A binder for this site on a GIY-YIG domain-containing protein has to cover a chemically mixed surface, where the hydrophobic side chains of strands and a neighbouring helix lie among glutamates and arginines. Covering the greasy parts sheds water, but any charge covered along with them needs a new partner.

The target sequence is: MNCKNTPTQRKRRTDRNHAIYELFCEVTGESYIGLTVVSGTALSSVRGRFNRHLSRANTESKDWNLCEALRTYGREGFTPYLLEVVRGKTAAHARERELTAIMKPALNTL

The starting design, a 67-residue minibinder with an N-terminal loop and two helices, is: QSKRISPEAIKEAIAFRELFKAKLKAVKKYAEDNGFSENERRKALAAFRADMREEMMALIEYYEAQQ

Computed backbone of the complex, before any changes:
């Protein structure tokens, strides 16, 4: 019979909130859906992620549809939106795939 | 802090994006059919963007009210 008087405090899993966001191109009506770890507020995390997309648009080899649009239309051509906050990496990635399948964003490269 | 976009909000977001593209195409065709100058075309597209931004802000308020 297992003794129940030896429980080890389970280490807190590092579950982070993740923001699922949209980058909407106001020139074309096309969208990109992405995911970022929340650091601070969800909205500030999305804005930070957007700034990184912009800064890397000339050099990034992935997300080439988004990068091309960012190079063409610039910061002023896009509006970032917070769609959801999801706790946990696995759940967040699953939800991102679900929203991408539903919304079919043209700027996602798949 | 757990927020989830409703299925209704998703449908409205999709519908807005389709409407945006359709109206953009119509504005461009109207400008072409009527021989707009470069200045007139730029003005028409700027007005279109302002109108669509207003509608988009209304949708954002709806999303935030659902959260």
């Amino acid at each position: 019979m297992n003794c129940k008087n030896t429980p080890t405090q389970r280490k807190r899993r590092t579950d982070r909130n993740h923001a699922i966001y949209e980058l909407f191109c106001e020139v074309t009506g096309e969208s990109y859906i992405g995911l970022t770890v929340v650091s601070g507020t969800a909205l500030s995390s999305v804005r930070g992620r957007f700034n990184r997309h912009l800064s890397r648009a000339n050099t990034e080899s992935k997300d080439w549809n988004l990068c091309e649009a960012l190079r063409t239309y610039g910061r002023e051509g896009f509006t970032p939106y917070l769609l959801e906050v999801v706790r946990g990496k696995t759940a967040a990635h699953a939800r991102e795939r679900e929203l991408t399948a539903i919304m079919k964003p043209a700027l996602n490269t798949l | 802090q757990s927020k989830r976009i409703s299925p209704e909000a998703i449908k409205e977001a999709i519908a807005f994006r389709e409407l945006f593209k359709a109206k953009l195409k119509a504005v461009k065709k109207y400008a072409e059919d009527n021989g707009f100058s470069e200045n007139e075309r730029r003005k028409a597209l700027a007005a279109f963007r302002a109108d669509m931004r207003e509608e988009m802000m209304a949708l954002i308020e709806y999303y935030e009210a659902q959260q």

All the structures here are computed, and every shift in binding is a prediction, not a measurement.

The first mutant has leucine in place of Phe20 and alanine in place of Arg53. Phe20, on the binder's first helix, lies against the target's Phe24, Glu26, Thr28 and Gly29, while Arg53, on the second, pairs with Glu26. It comes out far behind the starting design in the prediction, with no reliable docked structure. Losing the broad ring, the salt bridge or both could be responsible.

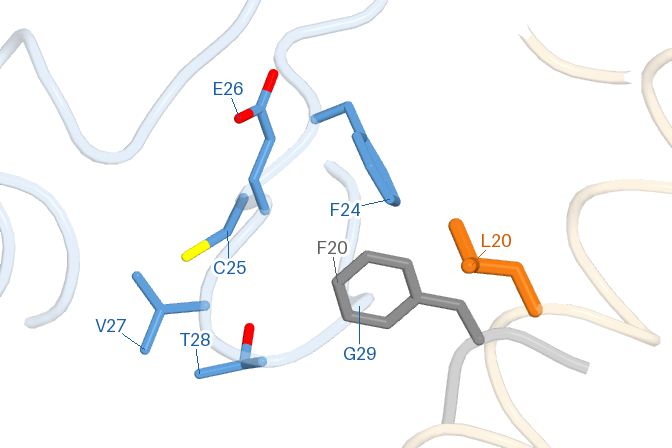
Leucine in place of Phe20 near target residues Phe24 to Gly29, with the old side chain gray, the new one orange and the target's residues blue. These views use one predicted model apiece and draw its polar contacts as dashes; the discussion ignores those that don't recur across predictions.

Next come glycine in place of Ile10, which rests on the target's Leu99, and glutamate in place of Arg49, which pairs with the target's Glu26 and hydrogen-bonds to its Glu76 backbone. Predicted binding is far worse, and the binder finds no dependable position. Glycine removes a hydrophobic contact and tends to loosen helices, while glutamate would face a like charge, so either is suspect.

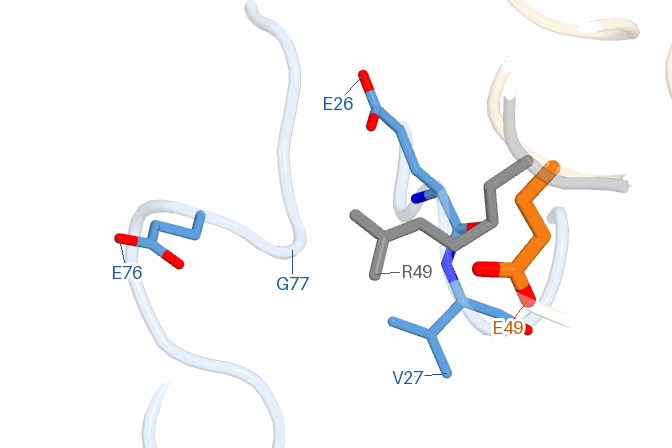
Glutamate in place of Arg49, overlaid on the earlier design's pose beside the target's Glu26, Val27 and Glu76.

Another mutant takes tyrosine in place of both Arg4 and Ile10. Arg4, in the binder's loop, touches the target's Glu84 and sits near its like-charged Arg95; Ile10 covers its Leu99. The pair is far inferior by the score, and the model cannot place it with confidence. The rings may be too bulky, though no contacts are available to show it.

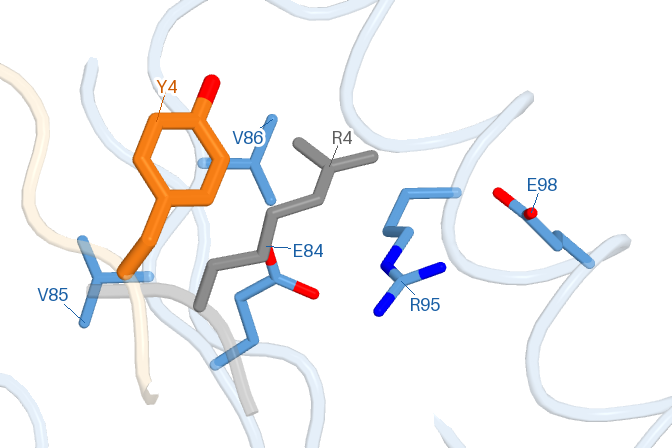
Tyrosine in place of Arg4, with the target's Glu84, Val86 and Arg95.

Aspartate in place of Arg17 is a single swap, at a first-helix residue that forms a salt bridge with the target's Glu22 and leans on its Phe24. This is predicted to bind far worse, without a credible pose. Most likely Glu22 loses its partner and meets a repelling charge instead.

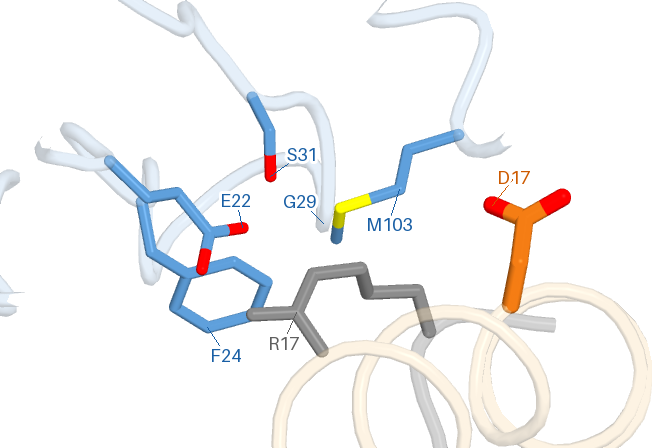
Aspartate in place of Arg17, superimposed on the earlier pose near the target's Glu22, Phe24 and Met103.

In the loop, a mutant carries isoleucine in place of Lys3 and leucine in place of Ile5. Lys3 shares a backbone hydrogen bond with the target's Val85, and Ile5 touches and hydrogen-bonds to its Glu84. The mutant comes out ahead in the prediction and becomes the running best. Both hydrogen bonds survive, Ile3 now lies against Val85, and Leu5 reaches the target's Leu83. The binder's Arg4 also gains a salt bridge to Glu84 and contact with the target's Val86, though some contacts with its Phe24 and Thr28 lapse. Better hydrophobic cover along the strand probably helps, but the credit belongs to the pair.

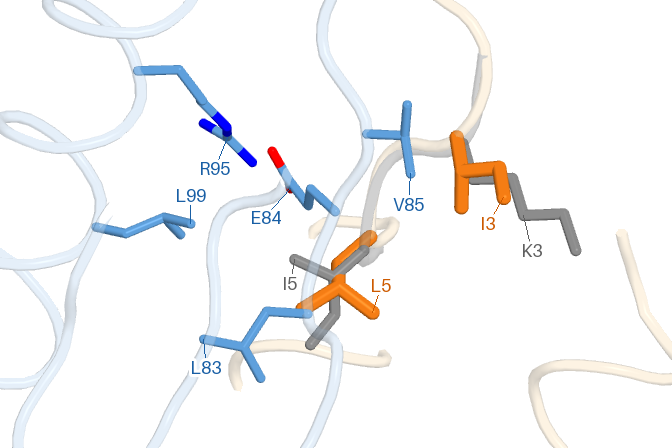
Leucine in place of Ile5 and isoleucine in place of Lys3, along the target's Leu83, Glu84 and Val85.

Onto that design go arginine in place of Gln1, which only grazes the target's Val85, and tyrosine in place of Arg49, a partner of the target's Glu26. The prediction puts this behind the running best. Arg1 makes little contact, and Tyr49 moves to the target's Val27, touching it and bonding to its backbone. That seems a poor trade for the contacts with Glu26 and Glu76.

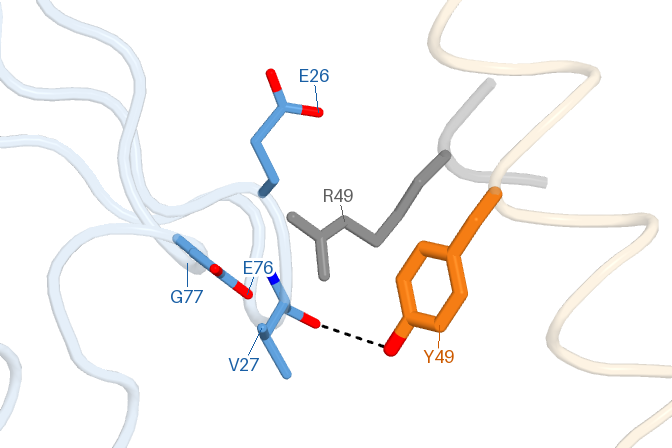
Tyrosine in place of Arg49, beside the target's Glu26, Val27 and Glu76.

Leucine in place of Arg4 replaces a residue that now touches the target's Glu84, Val86 and Arg95 and pairs with Glu84. It is predicted to bind worse. Leu4 merely brushes the target's Val85, and the binder's Ile3 loses its side-chain contact there. Arginine's reach and its attraction to Glu84 apparently outweigh any repulsion from Arg95.

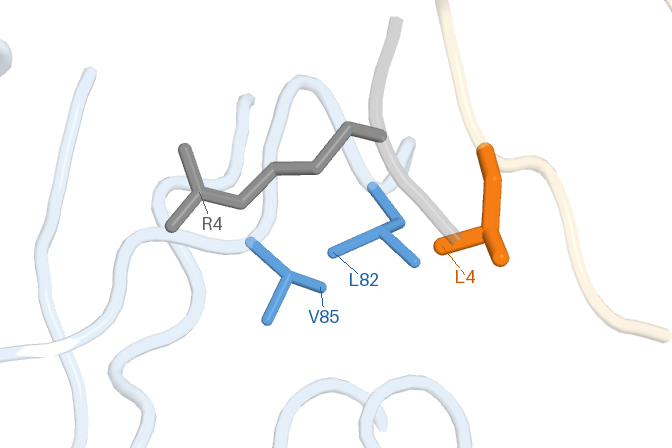
Leucine in place of Arg4 near the target's Leu82 and Val85, with the old binder laid onto the new pose.

The next mutant combines methionine in place of Leu24, a first-helix residue touching the target's Thr28, with glutamate in place of Arg53, which pairs with its Glu26. It falls far behind in the prediction and yields no trustworthy complex. Charge reversal beside Glu26 is the likelier cause, although the methionine is not tested alone.

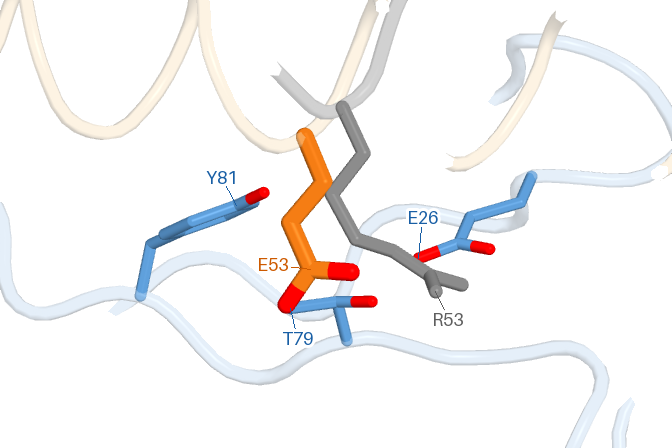
Glutamate in place of Arg53, with the target's Glu26, Thr79 and Tyr81.

Glutamate in place of Leu5 then comes with leucine in place of Arg17. Leu5 lies along the target's Leu83 and Glu84, and Arg17 pairs with its Glu22 and touches its Met103. The computed binding is far worse, with no settled pose. One swap brings an acid up to Glu84 and the other takes a base from Glu22, and either could be costly.

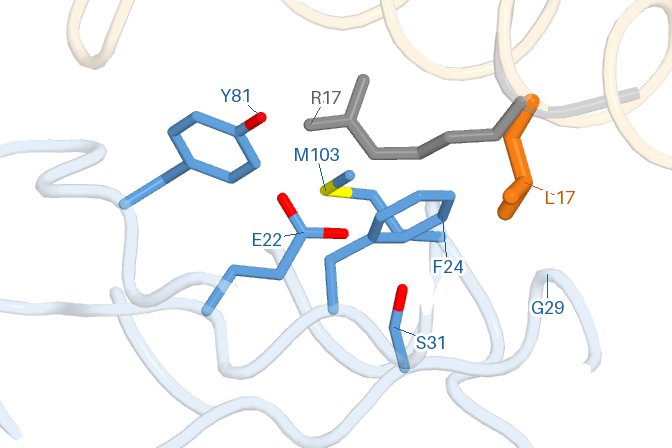
Leucine in place of Arg17, overlaid on the earlier pose among the target's Glu22, Phe24 and Met103.

Histidine in place of Arg17 and alanine in place of Phe20 alter the partner of the target's Glu22 and the ring over its Phe24, Glu26 and Gly29. By the score this mutant is far inferior, and its placement is uncertain. Histidine is shorter than arginine and mostly neutral, and alanine covers little, so both patches plausibly suffer.

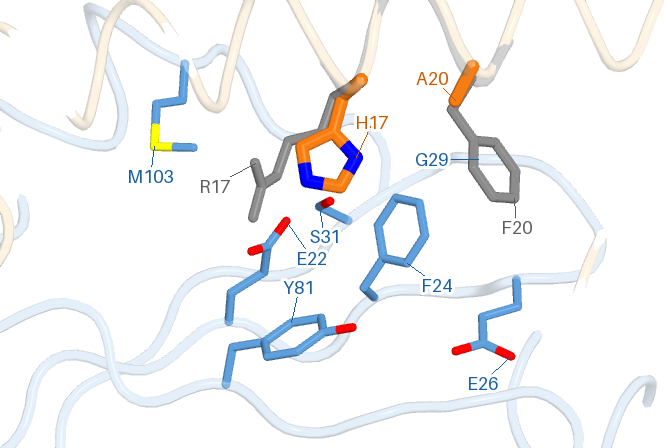
Histidine in place of Arg17 and alanine in place of Phe20, laid onto the earlier pose by the target's Glu22, Phe24, Glu26 and Gly29.

With alanine in place of Ile3 and asparagine in place of Arg49, the residues changed are those meeting the target's Val85 and Glu26, respectively. The result is predicted to bind worse. Ala3 retains only the backbone bond, Asn49 scarcely reaches Glu26, and the binder's Arg4 loses its salt bridge. Both new side chains look too short to do the old ones' work.

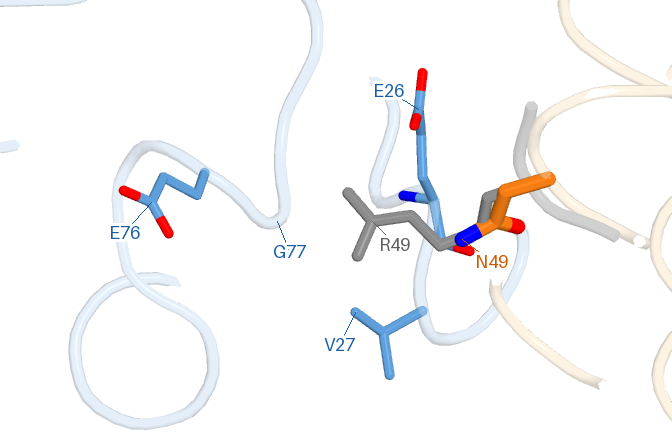
Asparagine in place of Arg49, near the target's Glu26, Val27 and Glu76.

A further mutant has lysine in place of Ile14, which sits on the target's helix at Ile102 and Met103, and glutamate in place of Met56, a second-helix residue against its Tyr81. It comes out far behind in the prediction. Lys14 keeps the same neighbours and Glu56 adds a hydrogen bond to Tyr81, while the binder's Arg4, Arg17 and Arg49 each lose a contact. The cost may lie in putting one charge on a hydrophobic patch and another near the target's acidic Glu22.

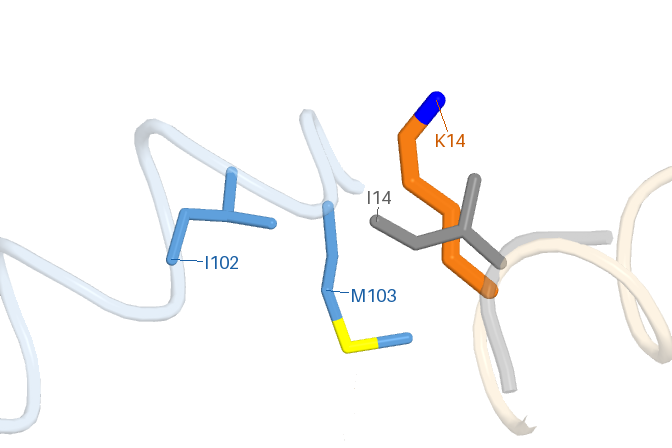
Lysine in place of Ile14, against the target's Ile102 and Met103.

Lysine in place of Met56 changes only that neighbour of the target's Tyr81. This mutant is predicted to bind better and is the new running best. Lys56 lays its aliphatic stem on the target's Phe24 and Tyr81 and forms a salt bridge with Glu22, which the binder's Arg17 gives up. The binder's Ile10 also reaches the target's Met103. Lysine probably fits because it offers both a greasy stem for the rings and a positive tip for the acid.

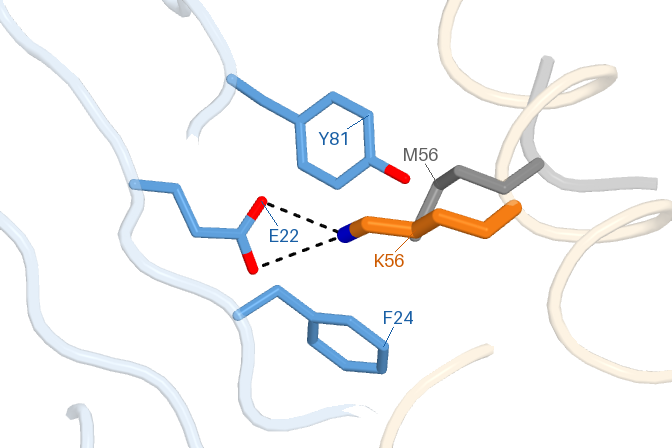
Lysine in place of Met56, with the target's Glu22, Phe24 and Tyr81.

From there, a mutant introduces valine in place of Ile3, which touches the target's Glu84 and Val85, and lysine in place of Arg49, which now simply rests against its Glu26. It is inferior to the running best by the score. Val3 holds the backbone bond but loses the side-chain contacts, and Lys49 only skims the target's Glu26 and Val27. Reach seems to matter, though the two losses cannot be separated.

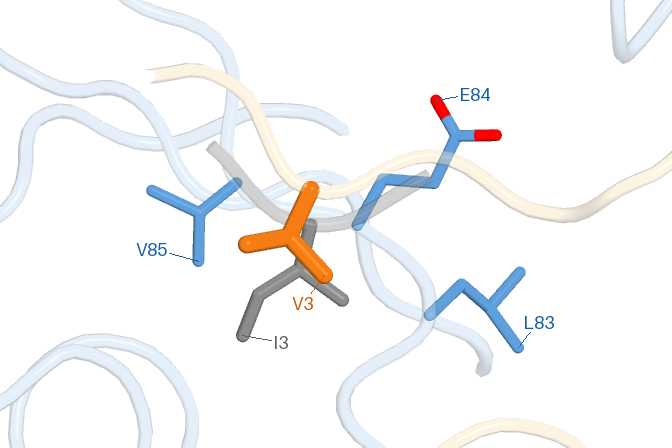
Valine in place of Ile3, beside the target's Leu83, Glu84 and Val85.

Glutamine in place of Arg17 is paired with asparagine in place of Lys56. At this stage Arg17 hydrogen-bonds to the backbone of the target's Met103, and Lys56 meets its Glu22, Phe24 and Tyr81. The prediction leaves this mutant far behind. Gln17 bonds to the target's Glu22 and Ser31, and Asn56 to Tyr81, but neutral amides are presumably weak substitutes when neither position offers Glu22 a countercharge.

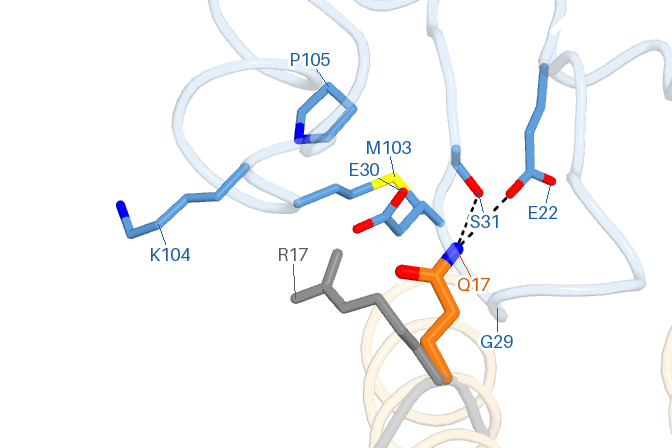
Glutamine in place of Arg17, among the target's Glu22, Ser31 and Met103.

Leucine in place of Lys56 alone changes the residue spanning the target's Glu22, Phe24 and Tyr81. Binding is predicted to be worse. Leu56 still covers both rings and adds the target's Thr79, but the salt bridge is gone, and the binder's Ile3, Leu5 and Ile10 each shed a contact. This suggests that lysine's charge contributes something hydrophobic cover cannot.

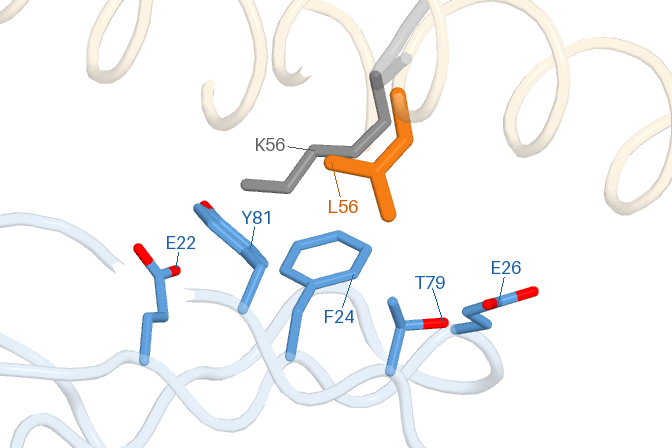
Leucine in place of Lys56, with the target's Glu22, Phe24, Thr79 and Tyr81.

Another mutant has leucine in place of Ile3, beside the target's Glu84 and Val85, and lysine in place of Arg53, paired with its Glu26. It comes out about level in the prediction, and the running best stays. Leu3 extends to the target's Leu82 and Leu83, while Lys53 keeps the salt bridge and hydrogen-bonds to its Thr79. The extra contacts bring no evident gain; preserving the chemistry at both positions may be what counts.

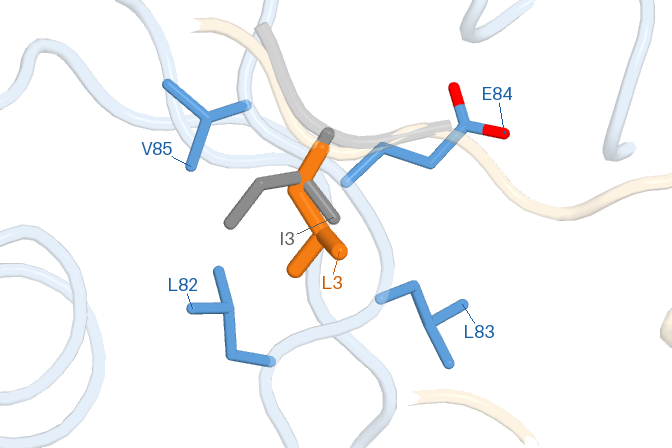
Leucine in place of Ile3, along target residues Leu82 to Val85.

Glutamate in place of Ser2 and leucine in place of Ala13 enlarge residues that hardly reach the target, near its Val85 and Met103 respectively. The pair comes out ahead in the prediction and is kept. In the loop, Glu2 lies against the target's Arg87 and hydrogen-bonds to its backbone; on the first helix, Leu13 settles on Met103. The binder's Ile14, Phe20 and Lys21 gain contacts, while its Arg4 and Phe16 lose some. Both swaps plausibly fill unused space, and neither can be credited alone.

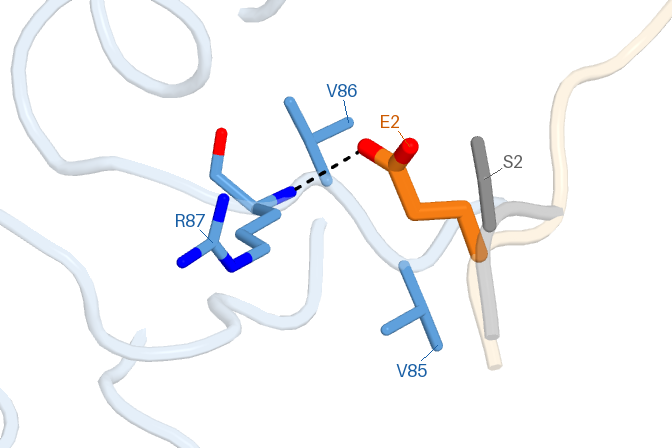
Glutamate in place of Ser2, beside the target's Val85, Val86 and Arg87.

That mutant is the best of the run, carrying Glu2, Ile3, Leu5, Leu13 and Lys56. It is predicted to bind far better than the starting design, with a confidently modelled interface.

Its sequence is: QEIRLSPEAIKELIAFRELFKAKLKAVKKYAEDNGFSENERRKALAAFRADMREEKMALIEYYEAQQ

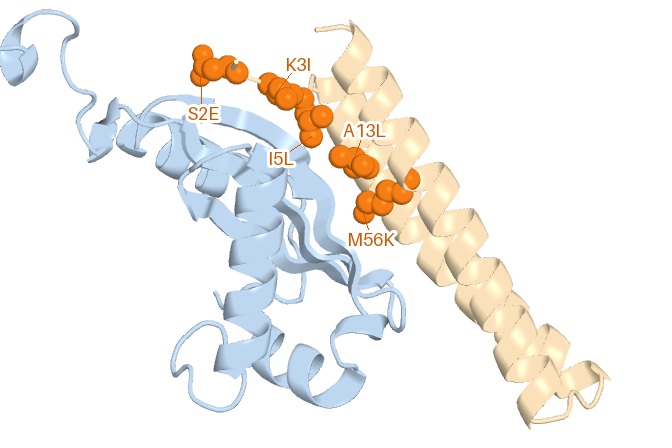
The whole final complex, with the target pale blue, the binder pale orange and the side chains that differ from the start as orange spheres.

Along the target's strand from Leu83 to Arg87, the predictions favor a loop held by backbone hydrogen bonds, with isoleucine or leucine at binder position 3, leucine at 5, arginine at 4 and perhaps glutamate at 2. Over the target's Leu99, Ile102 and Met103 they favor aliphatic side chains at binder positions 10, 13 and 14, and over its Phe24 and Gly29 the ring of the binder's Phe20, although this evidence comes from paired swaps.

Around the target's Glu22 and Glu26 they favor long, positive side chains: arginine at binder positions 17 and 49, arginine or lysine at 53, and lysine at 56, where it can also lean on the target's Tyr81. The swaps to avoid, on these predictions, are those that bring acids near these glutamates, trade their basic partners for neutral residues, put charge on the hydrophobic helix patch, or shorten a side chain that already reaches the target.